The binder covers a surface of short strands and loops, where hydrophobic side chains lie beside a small acidic helical turn. That surface belongs to bacteriophage lambda head decoration protein D, from Glycomyces, and the binder is an antibody Fv. Every structure and outcome here comes from computation, not measurement.

Target sequence: MKLKLDVSDVTFMVSLAPVAKEYDGKHQTDKDGSLKWTTELIALGSSEDEGASVIKVVTTGEKPNLPKGQPVSVVDLEAVPWVSKQGTLGTAYRAAAINLAKAGK

Starting design: VH: QVKLVESGGGVVQPGRSLRLSCEASGFTSTIKGLHWVRQAPGKGLEWVAVIWLNRGIEYYADSVKGRFTISRDNSKNTVFMQMDSLRAEDTAVYYCHRRRIRNGEWIDYWGQGTLVTVSS VL: DIQMTQSPSTLSASVGDRVTITCRASQFIESRLAWYQQKPGKAPKLLIYKASTLASGVPSRFSGSGSETHFTLTISSLQPDDVATYYCQELFSLSKTFGQGTKVEIK

Folding the sequences together gives this model.
């Protein structure tokens, strides 16, 4: 089950630049053969009661060009909750895109 | 009754230090994040710094980076801003600012401000 | 860092006039922009967030519009209580940059 997240109140900054998502040394793909990339983001809520989080977000396709320290927008962020056999809870994150701010005129 | 109160302002010579406090009361949970905003006399608002205490993430405006440091009193709901190597351009009213989101609505909390004057 | 430029710096108008204040960002910031009102000796008051959403208790004569890099605050019919300085602020980056302000006066 995927949960669609409203991030309109969240500020994102690149913590680590995109790297290939690998399993057992292999660059992972989606079912269409598109390459998967992982970008680590700092997520900062507008409500100070929520605090800050560090999340790893998976995108597919071309490697994003996202330098560390840059503010970004995150398109169609989804959370996928999971439970291990040991009962450990986790969350995987996916997005349609992660974009740098474009220079405006 | 949610309230923010700044204190610790005063008159100091350039190169000296001051420590500002922002005390929060009436909040039902511990402070996780807080901003400092300043305003020089007759001038506009300037964002100064933010801290998210749950992760120890601090971010400072370039104009104060390396000179100002935010910290917290472990025993109280108080955030401090240590201001070192003060300059004349640091003269301002300093506000602490907190934001909450309730039912999708933004609620801002501001203190009344504390005046810092840096002059020889 | 994102630069926020407001215009005009000072605006003088009559009661009942429609006034418009503009704010331009040096980078695309989506709709992550807030507007504040500040009266002398007082802390700022949030008027508008997410570019166009009115904060609770703000009169409906205030409205905000724009996205990406160009934003406006409009007062449809200026009232004496609206004499103040107005600031925009970007909420896209960590630096949370303010515009330099627009002072609104009555002729």
């Amino acid at each position: 089950m995927k949960l669609k997240l409203d991030v309109s109140d969240v500020t994102f900054m690149v913590s680590l630049a995109p790297v290939a998502k690998e399993y057992d040394g292999k660059h992972q793909t989606d079912k269409d053969g598109s390459l998967k990339w992982t970008t680590e983001l700092i997520a900062l809520g507008s409500s100070e009661d929520e605090g800050a989080s560090v999340i790893k977000v998976v995108t597919t396709g071309e490697k994003p060009n996202l330098p560390k320290g840059q503010p970004v927008s995150v398109v169609d962020l989804e959370a996928v909750p999971w439970v291990s056999k040991q009962g450990t809870l986790g969350t995987a994150y996916r997005a349609a895109a992660i974009n740098l701010a474009k220079a405006g005129k | 009754q949610v309230k923010l109160v700044e204190s610790g302002g005063g008159v100091v010579q350039p190169g000296r230090s001051l420590r500002l406090s922002c005390e929060a009361s009436g909040f039902t949970s511990t402070i996780k994040g807080l901003h400092w905003v300043r305003q020089a006399p007759g001038k506009g608002l300037e964002w100064v710094a933010v801290i998210w205490l749950n992760r120890g993430i601090e971010y400072y405006a370039d104009s104060v980076k390396g000179r100002f440091t935010i910290s917290r009193d472990n025993s109280k709901n108080t955030v401090f801003m240590q201001m070192d190597s003060l300059r004349a351009e640091d003269t301002a009213v300093y506000y602490c600012h907190r934001r909450r989101i309730r039912n999708g609505e933004w609620i801002d909390y501001w203190g009344q401000g504390t005046l810092v004057t840096v002059s020889s | 860092d994102i630069q926020m430029t407001q215009s005009p710096s000072t605006l003088s108008a009559s009661v009942g006039d429609r006034v418009t204040i503009t704010c331009r960002a040096s980078q695309f910031i989506e709709s992550r922009l807030a507007w504040y009102q500040q009266k002398p000796g007082k802390a700022p008051k949030l008027l508008i967030y997410k570019a166009s959403t009115l904060a609770s208790g703000v009169p409906s004569r205030f409205s905000g519009s724009g996205s990406e890099t160009h934003f406006t605050l409009t007062i449809s019919s200026l009232q004496p209580d609206d004499v103040a300085t107005y600031y925009c602020q970007e909420l896209f980056s960590l630096s949370k940059t303010f515009g330099q302000g627009t002072k609104v006066e009555i002729k």

HC and LC mark the binder's heavy and light chains, each numbered sequentially rather than by an antibody scheme.

## Step 1: Three loops

HC S29 grazes target D49, LC S93 rests on target P71, and LC F28 lies along target K102, A103 and G104, with a backbone hydrogen bond to K102. What do HC S29T, LC F28Y and LC S93N do together?

Prediction: The calculation disfavors them, and the starting sequence remains the working design. No reliable pose emerges to show which mutation is responsible.

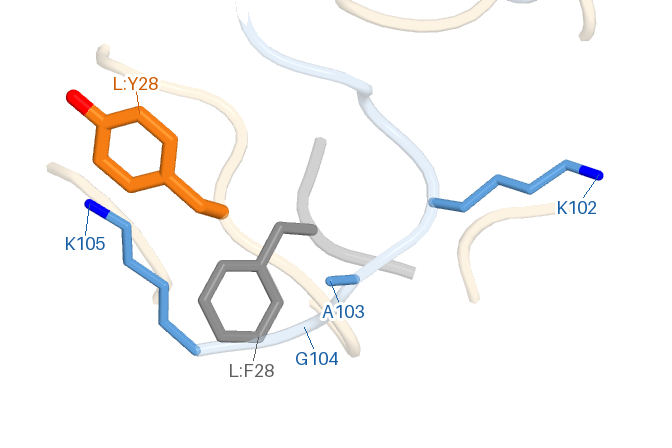
LC F28Y beside target K102, A103 and G104, with the old side chain gray, the new one orange and target residues blue. Dashes in these pictures mark polar contacts in a single prediction; the text follows the consensus of the predictions, so the two can differ.

## Step 2: Proline in CDR-H2

HC I57 makes only glancing contact with target I42 and A52. How does HC I57P fare?

Prediction: It is predicted to be very harmful and is dropped. The complex cannot be modelled confidently. Proline restricts the backbone and removes an amide hydrogen, so it may distort the loop.

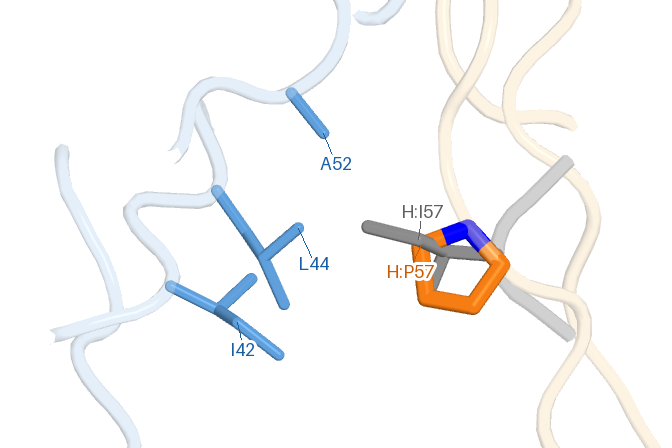
HC I57P overlaid on the earlier pose, near target I42, L44 and A52.

## Step 3: Ring to charge

HC W52 lies against target L44, G51 and A52. What follows from HC W52R?

Prediction: The mutation is favored by the calculation and enters the working design. Arginine still contacts target L44 and A52, and adds a hydrogen bond to the G45 backbone and a salt bridge with E48. Its long stem and charged tip probably suit this boundary between hydrophobic and acidic surface, outweighing the hydrogen bonds lost by HC K32 and HC R55.

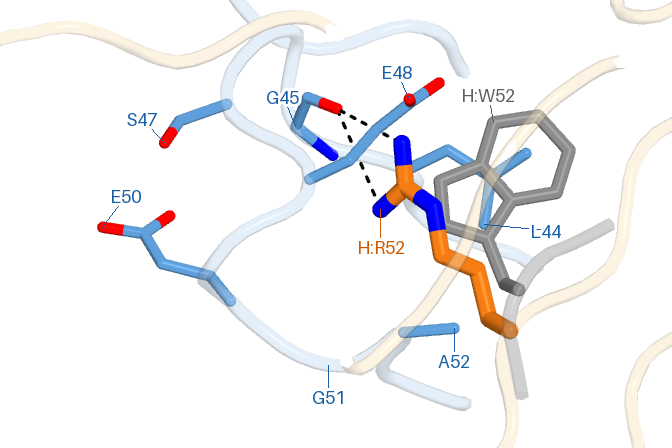
HC W52R among target L44, G45, E48 and A52.

## Step 4: Tyrosines and a leucine

HC R52 now engages target L44, G45, E48 and A52, HC R55 brushes target A52, and LC F28 meets target A101 and K102. What about HC R52Y, HC R55Y and LC F28L?

Prediction: Strongly disfavored by the calculation, the set is discarded. It yields no dependable pose. Losing the polar contacts of HC R52 is a plausible cause, though the other mutations may contribute.

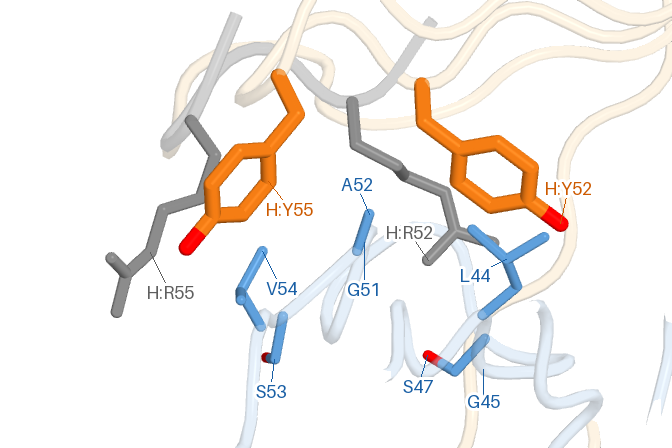
HC R52Y and HC R55Y near target L44, G45, G51 and A52.

## Step 5: Exchanging basic residues

LC R32 hydrogen-bonds to the backbone of target V7, S8 and V10. Does LC R32K make a difference?

Prediction: It is predicted to be helpful and is carried forward. Lysine keeps the bonds to target V7 and V10 and now rests against S8. Its compact charged tip may fit these backbone carbonyls more comfortably, although the contacts alone do not explain the gain.

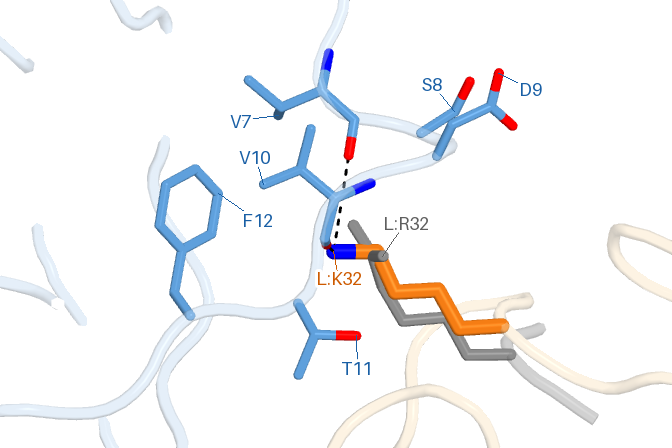
LC R32K beside target V7, S8 and V10.

## Step 6: One carbon fewer

HC I101 sits against target S46 and S47, and its backbone bonds to S47. What is expected of HC I101V?

Prediction: The mutation is predicted to be harmless but brings no gain, so isoleucine stays. Valine makes the same contacts, suggesting that the extra carbon does little.

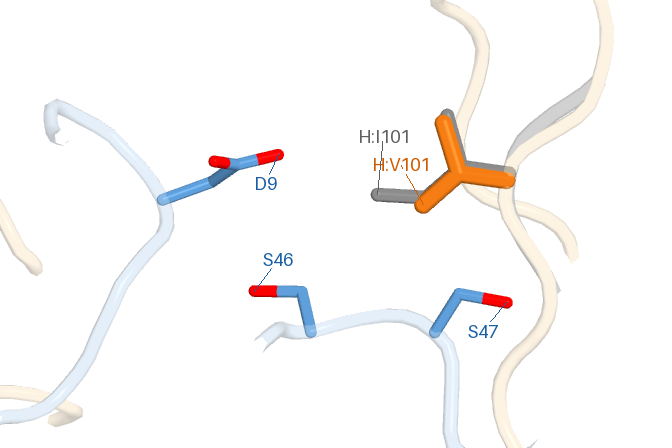
HC I101V near target D9, S46 and S47.

## Step 7: CDR-H2 and CDR-L3

HC R55 contacts target A52, LC F92 covers target P71, V72, S73 and A101, and LC L94 meets target T11 and M13. How do HC R55L, LC F92N and LC L94I fare?

Prediction: The calculation disfavors the combination, which is set aside. HC L55 touches target A52 and S53, and LC I94 touches target M13 and L44, but LC N92 only skims the surface. LC K32 also loses its bond to target V7. The missing aromatic ring is a likely cause, though it is not tested alone here.

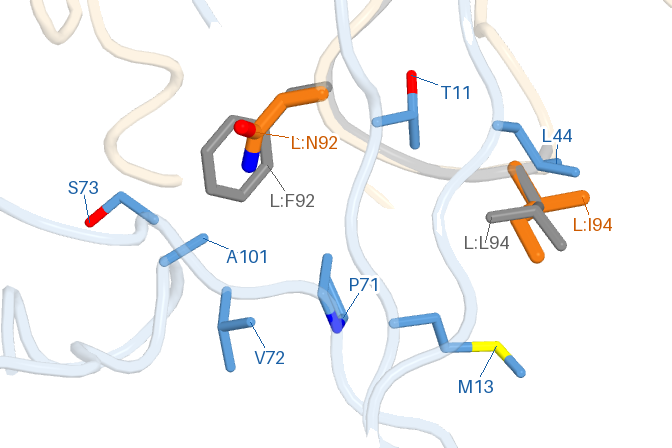
LC F92N and LC L94I with target M13, L44, P71, V72 and S73.

## Step 8: CDR-H3 and CDR-L2

HC R99 contacts target S46 and bonds through its backbone to E48. HC I101 lies on target S46 and S47, while LC K50 touches target S8 and forms a salt bridge with D9. What do HC R99K, HC I101N and LC K50Y bring?

Prediction: They are predicted to be very harmful, and none is kept. Without a trustworthy pose the cause is uncertain, but lost charge pairing or a disturbed CDR-H3 could contribute.

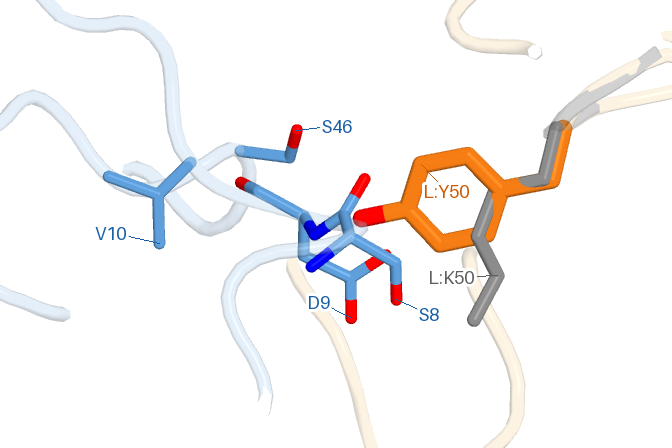
LC K50Y overlaid on the earlier pose, near target S8, D9 and S46.

## Step 9: Lysine to alanine

LC K96 donates a hydrogen bond to target T11. What happens with LC K96A?

Prediction: The calculation is indifferent, and lysine stays. Alanine makes no lasting contact, while HC W106 gains a hydrogen bond to target D9 and LC T69 meets target G104. The lysine's bond seems either dispensable or offset by these gains.

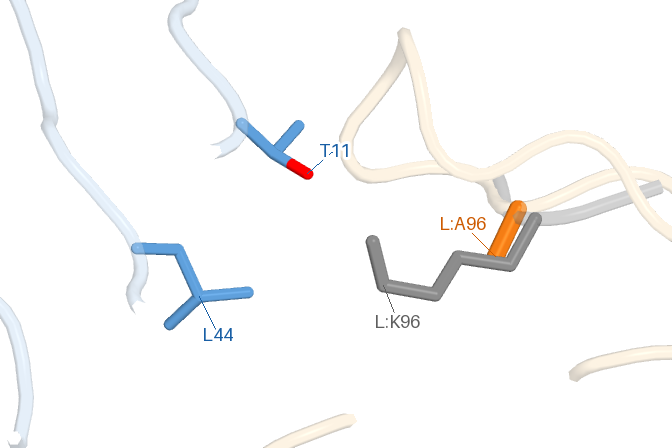
LC K96A near target T11 and L44.

## Step 10: Arginine to alanine

HC R55 leans on target A52. How is HC R55A received?

Prediction: It is predicted to be harmful and is not adopted. Alanine contacts target G51 and A52, and new hydrogen bonds form elsewhere to target S47 and D49. However, HC R52 leaves target A52, and HC R99 loses its contact with target S46 and its backbone pairing with E48. The long side chain may help seat the heavy-chain loops.

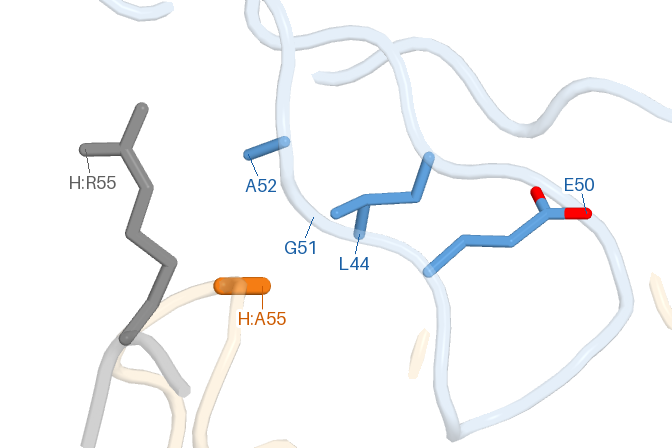
HC R55A near target G51 and A52, with the old binder overlaid on the new pose.

## Step 11: Hydrophobic substitutions

HC L53 has no stable target contact, HC Y59 grazes target M13, and HC I101 touches target S46 and S47. What comes of HC L53F, HC Y59F and HC I101V?

Prediction: The trio is favored by the calculation and joins the working design. HC F53 makes no lasting contact, HC F59 still grazes target M13, and HC V101 keeps its packing and backbone bond with target S47. Valine alone was neutral, which hints at the phenylalanines or the combination, but the contacts do not explain the gain.

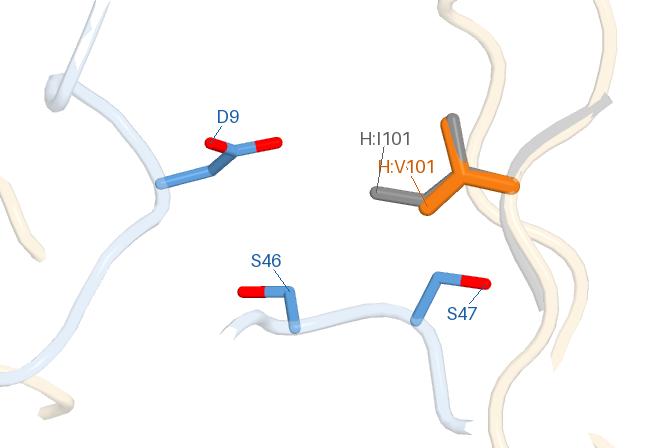
HC I101V beside target D9, S46 and S47.

## Step 12: Aspartate in CDR-L3

LC F92 still covers target P71, V72, S73 and A101. What does LC F92D do on its own?

Prediction: The calculation strongly disfavors it, so phenylalanine remains. No convincing pose is found. A short, charged side chain probably cannot cover this largely nonpolar patch, and would be costly to bury there.

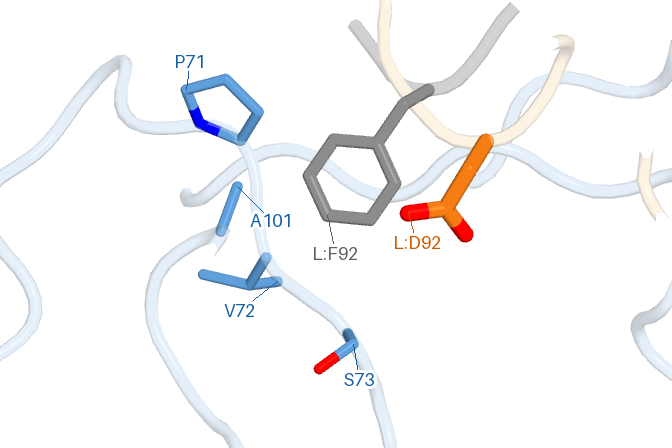
LC F92D facing target P71, V72, S73 and A101.

## Step 13: Both CDR3 loops

HC R98 brushes target E48, LC F92 occupies the patch around target P71, and LC L94 contacts target T11, M13 and L44. What about HC R98Y, LC F92E and LC L94Y?

Prediction: This set is predicted to be very harmful and is dropped. The binder cannot be placed reliably. Another acid at LC 92 may be enough to explain that, though the tyrosines cannot be cleared.

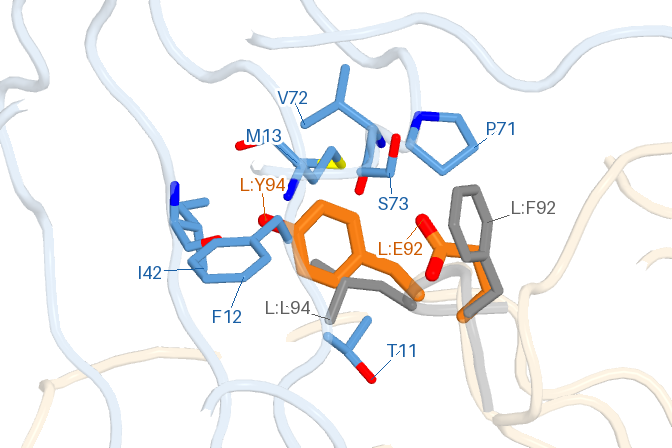
LC F92E and LC L94Y overlaid on the earlier pose, near target T11, M13, P71 and V72.

## Step 14: Glycine to arginine

HC G33 lies just within reach of target E48. How does HC G33R fare?

Prediction: It is disfavored by the calculation, and glycine stays. The new arginine contacts target L44 and E48 and bonds to the backbone of G45 and S47. Meanwhile HC R52 loses its hold on target L44, G45 and E48. The arginines appear to compete for one site, and contacts gained elsewhere do not make up for it.

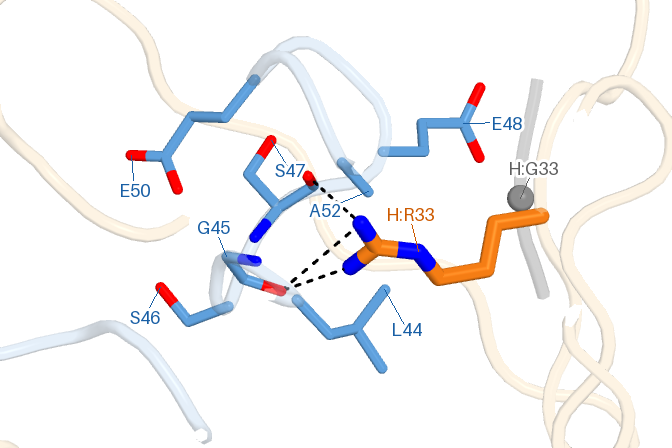
HC G33R among target L44, G45, S47 and E48.

## Step 15: Revisiting positions

HC R52 spans target L44, E48, G51 and A52 and bonds to G45. HC V101 holds target S47, and LC K32 bonds to target V7 and V10. What follows from HC R52W, HC V101T and LC K32R?

Prediction: The calculation strongly disfavors them, leaving the working design unchanged. HC W52 contacts target S47, E48, G51 and A52 but lacks the G45 bond. HC T101 bonds to target S47 and D49, and LC R32 regains its bond to target S8. Undoing two favored mutations probably accounts for much of the decline, with threonine's share unknown.

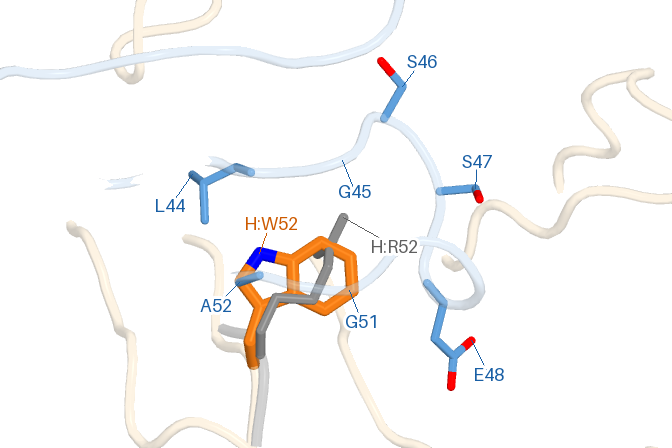
HC R52W near target L44, G45, E48 and A52.

## Step 16: CDR-H2 and CDR-H3

HC R55 now only skims target A52, HC V101 holds target S47, and HC D108 has no stable target contact. What do HC R55A, HC V101T and HC D108E do?

Prediction: Together they are predicted to be very harmful and are discarded. HC A55 touches target A52, HC T101 loses the backbone bond to target S47, and HC E108 stays out of contact. HC N54 also loses its bond to target A52, and HC R100 its packing on target D49. HC R55A was disfavored alone, and the other mutations may compound its effect.

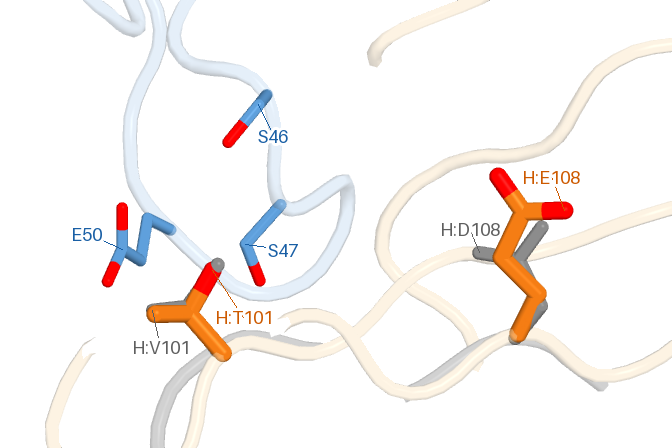
HC V101T and HC D108E with target S46, S47 and E50.

## Step 17: Serine to isoleucine

HC S29 makes faint contact with target D49. What is the effect of HC S29I?

Prediction: It is predicted to be harmless but no better, so serine stays. Isoleucine finds no steady partner, while HC R55 settles on target A52 and HC W106 leaves target D9. This position probably contributes little to the interface.

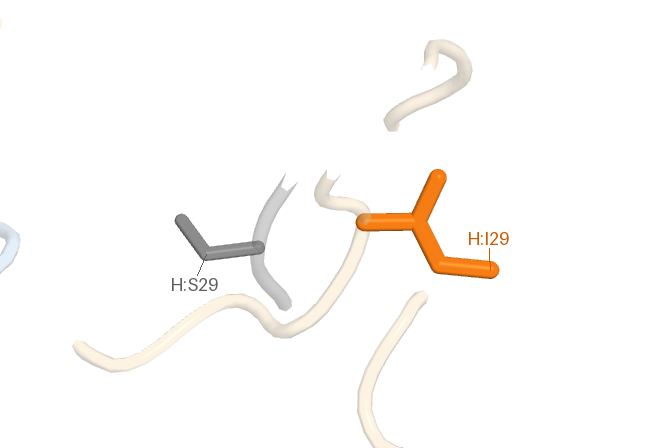
HC S29I with the old binder overlaid on the new pose and no target residue close enough to draw.

## What the target wants

The best design carries HC W52R, HC L53F, HC Y59F, HC I101V and LC R32K. The calculation strongly favors it over the start and models its interface with confidence.

Final design: VH: QVKLVESGGGVVQPGRSLRLSCEASGFTSTIKGLHWVRQAPGKGLEWVAVIRFNRGIEFYADSVKGRFTISRDNSKNTVFMQMDSLRAEDTAVYYCHRRRVRNGEWIDYWGQGTLVTVSS VL: DIQMTQSPSTLSASVGDRVTITCRASQFIESKLAWYQQKPGKAPKLLIYKASTLASGVPSRFSGSGSETHFTLTISSLQPDDVATYYCQELFSLSKTFGQGTKVEIK

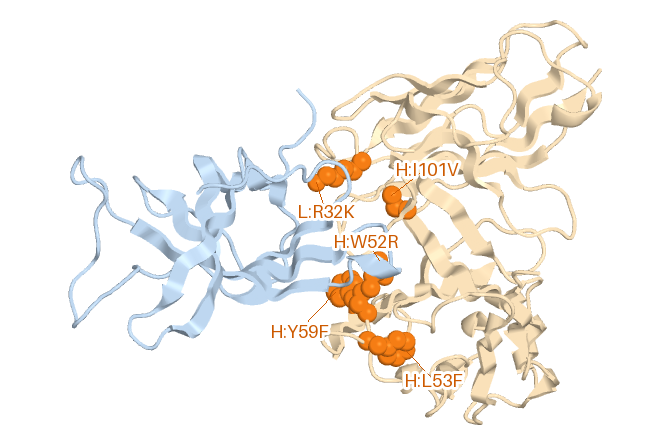
The final complex, with the target pale blue, the binder pale orange and side chains that differ from the start as orange spheres.

On the heavy chain, the predictions favor arginine at HC 52, lying across target L44 and E48 and bonding to the G45 backbone. They accept isoleucine or valine at HC 101 against target S47, alongside HC R99 pairing with the backbone of target E48 and HC R100 forming a salt bridge with target D49.

On the light chain, they favor lysine at LC 32 for the backbone of target V7 and V10, and phenylalanine at LC 92 over target P71, V72, S73 and A101. LC L94 adds hydrophobic contact with target M13 and L44, though it is never varied alone.

The predictions argue against an acid at LC 92, proline at HC 57, alanine at HC 55 and a competing arginine at HC 33. Asparagine at LC 92 and polar residues at HC 101 are also suspect, but the evidence against them comes only from combined mutations.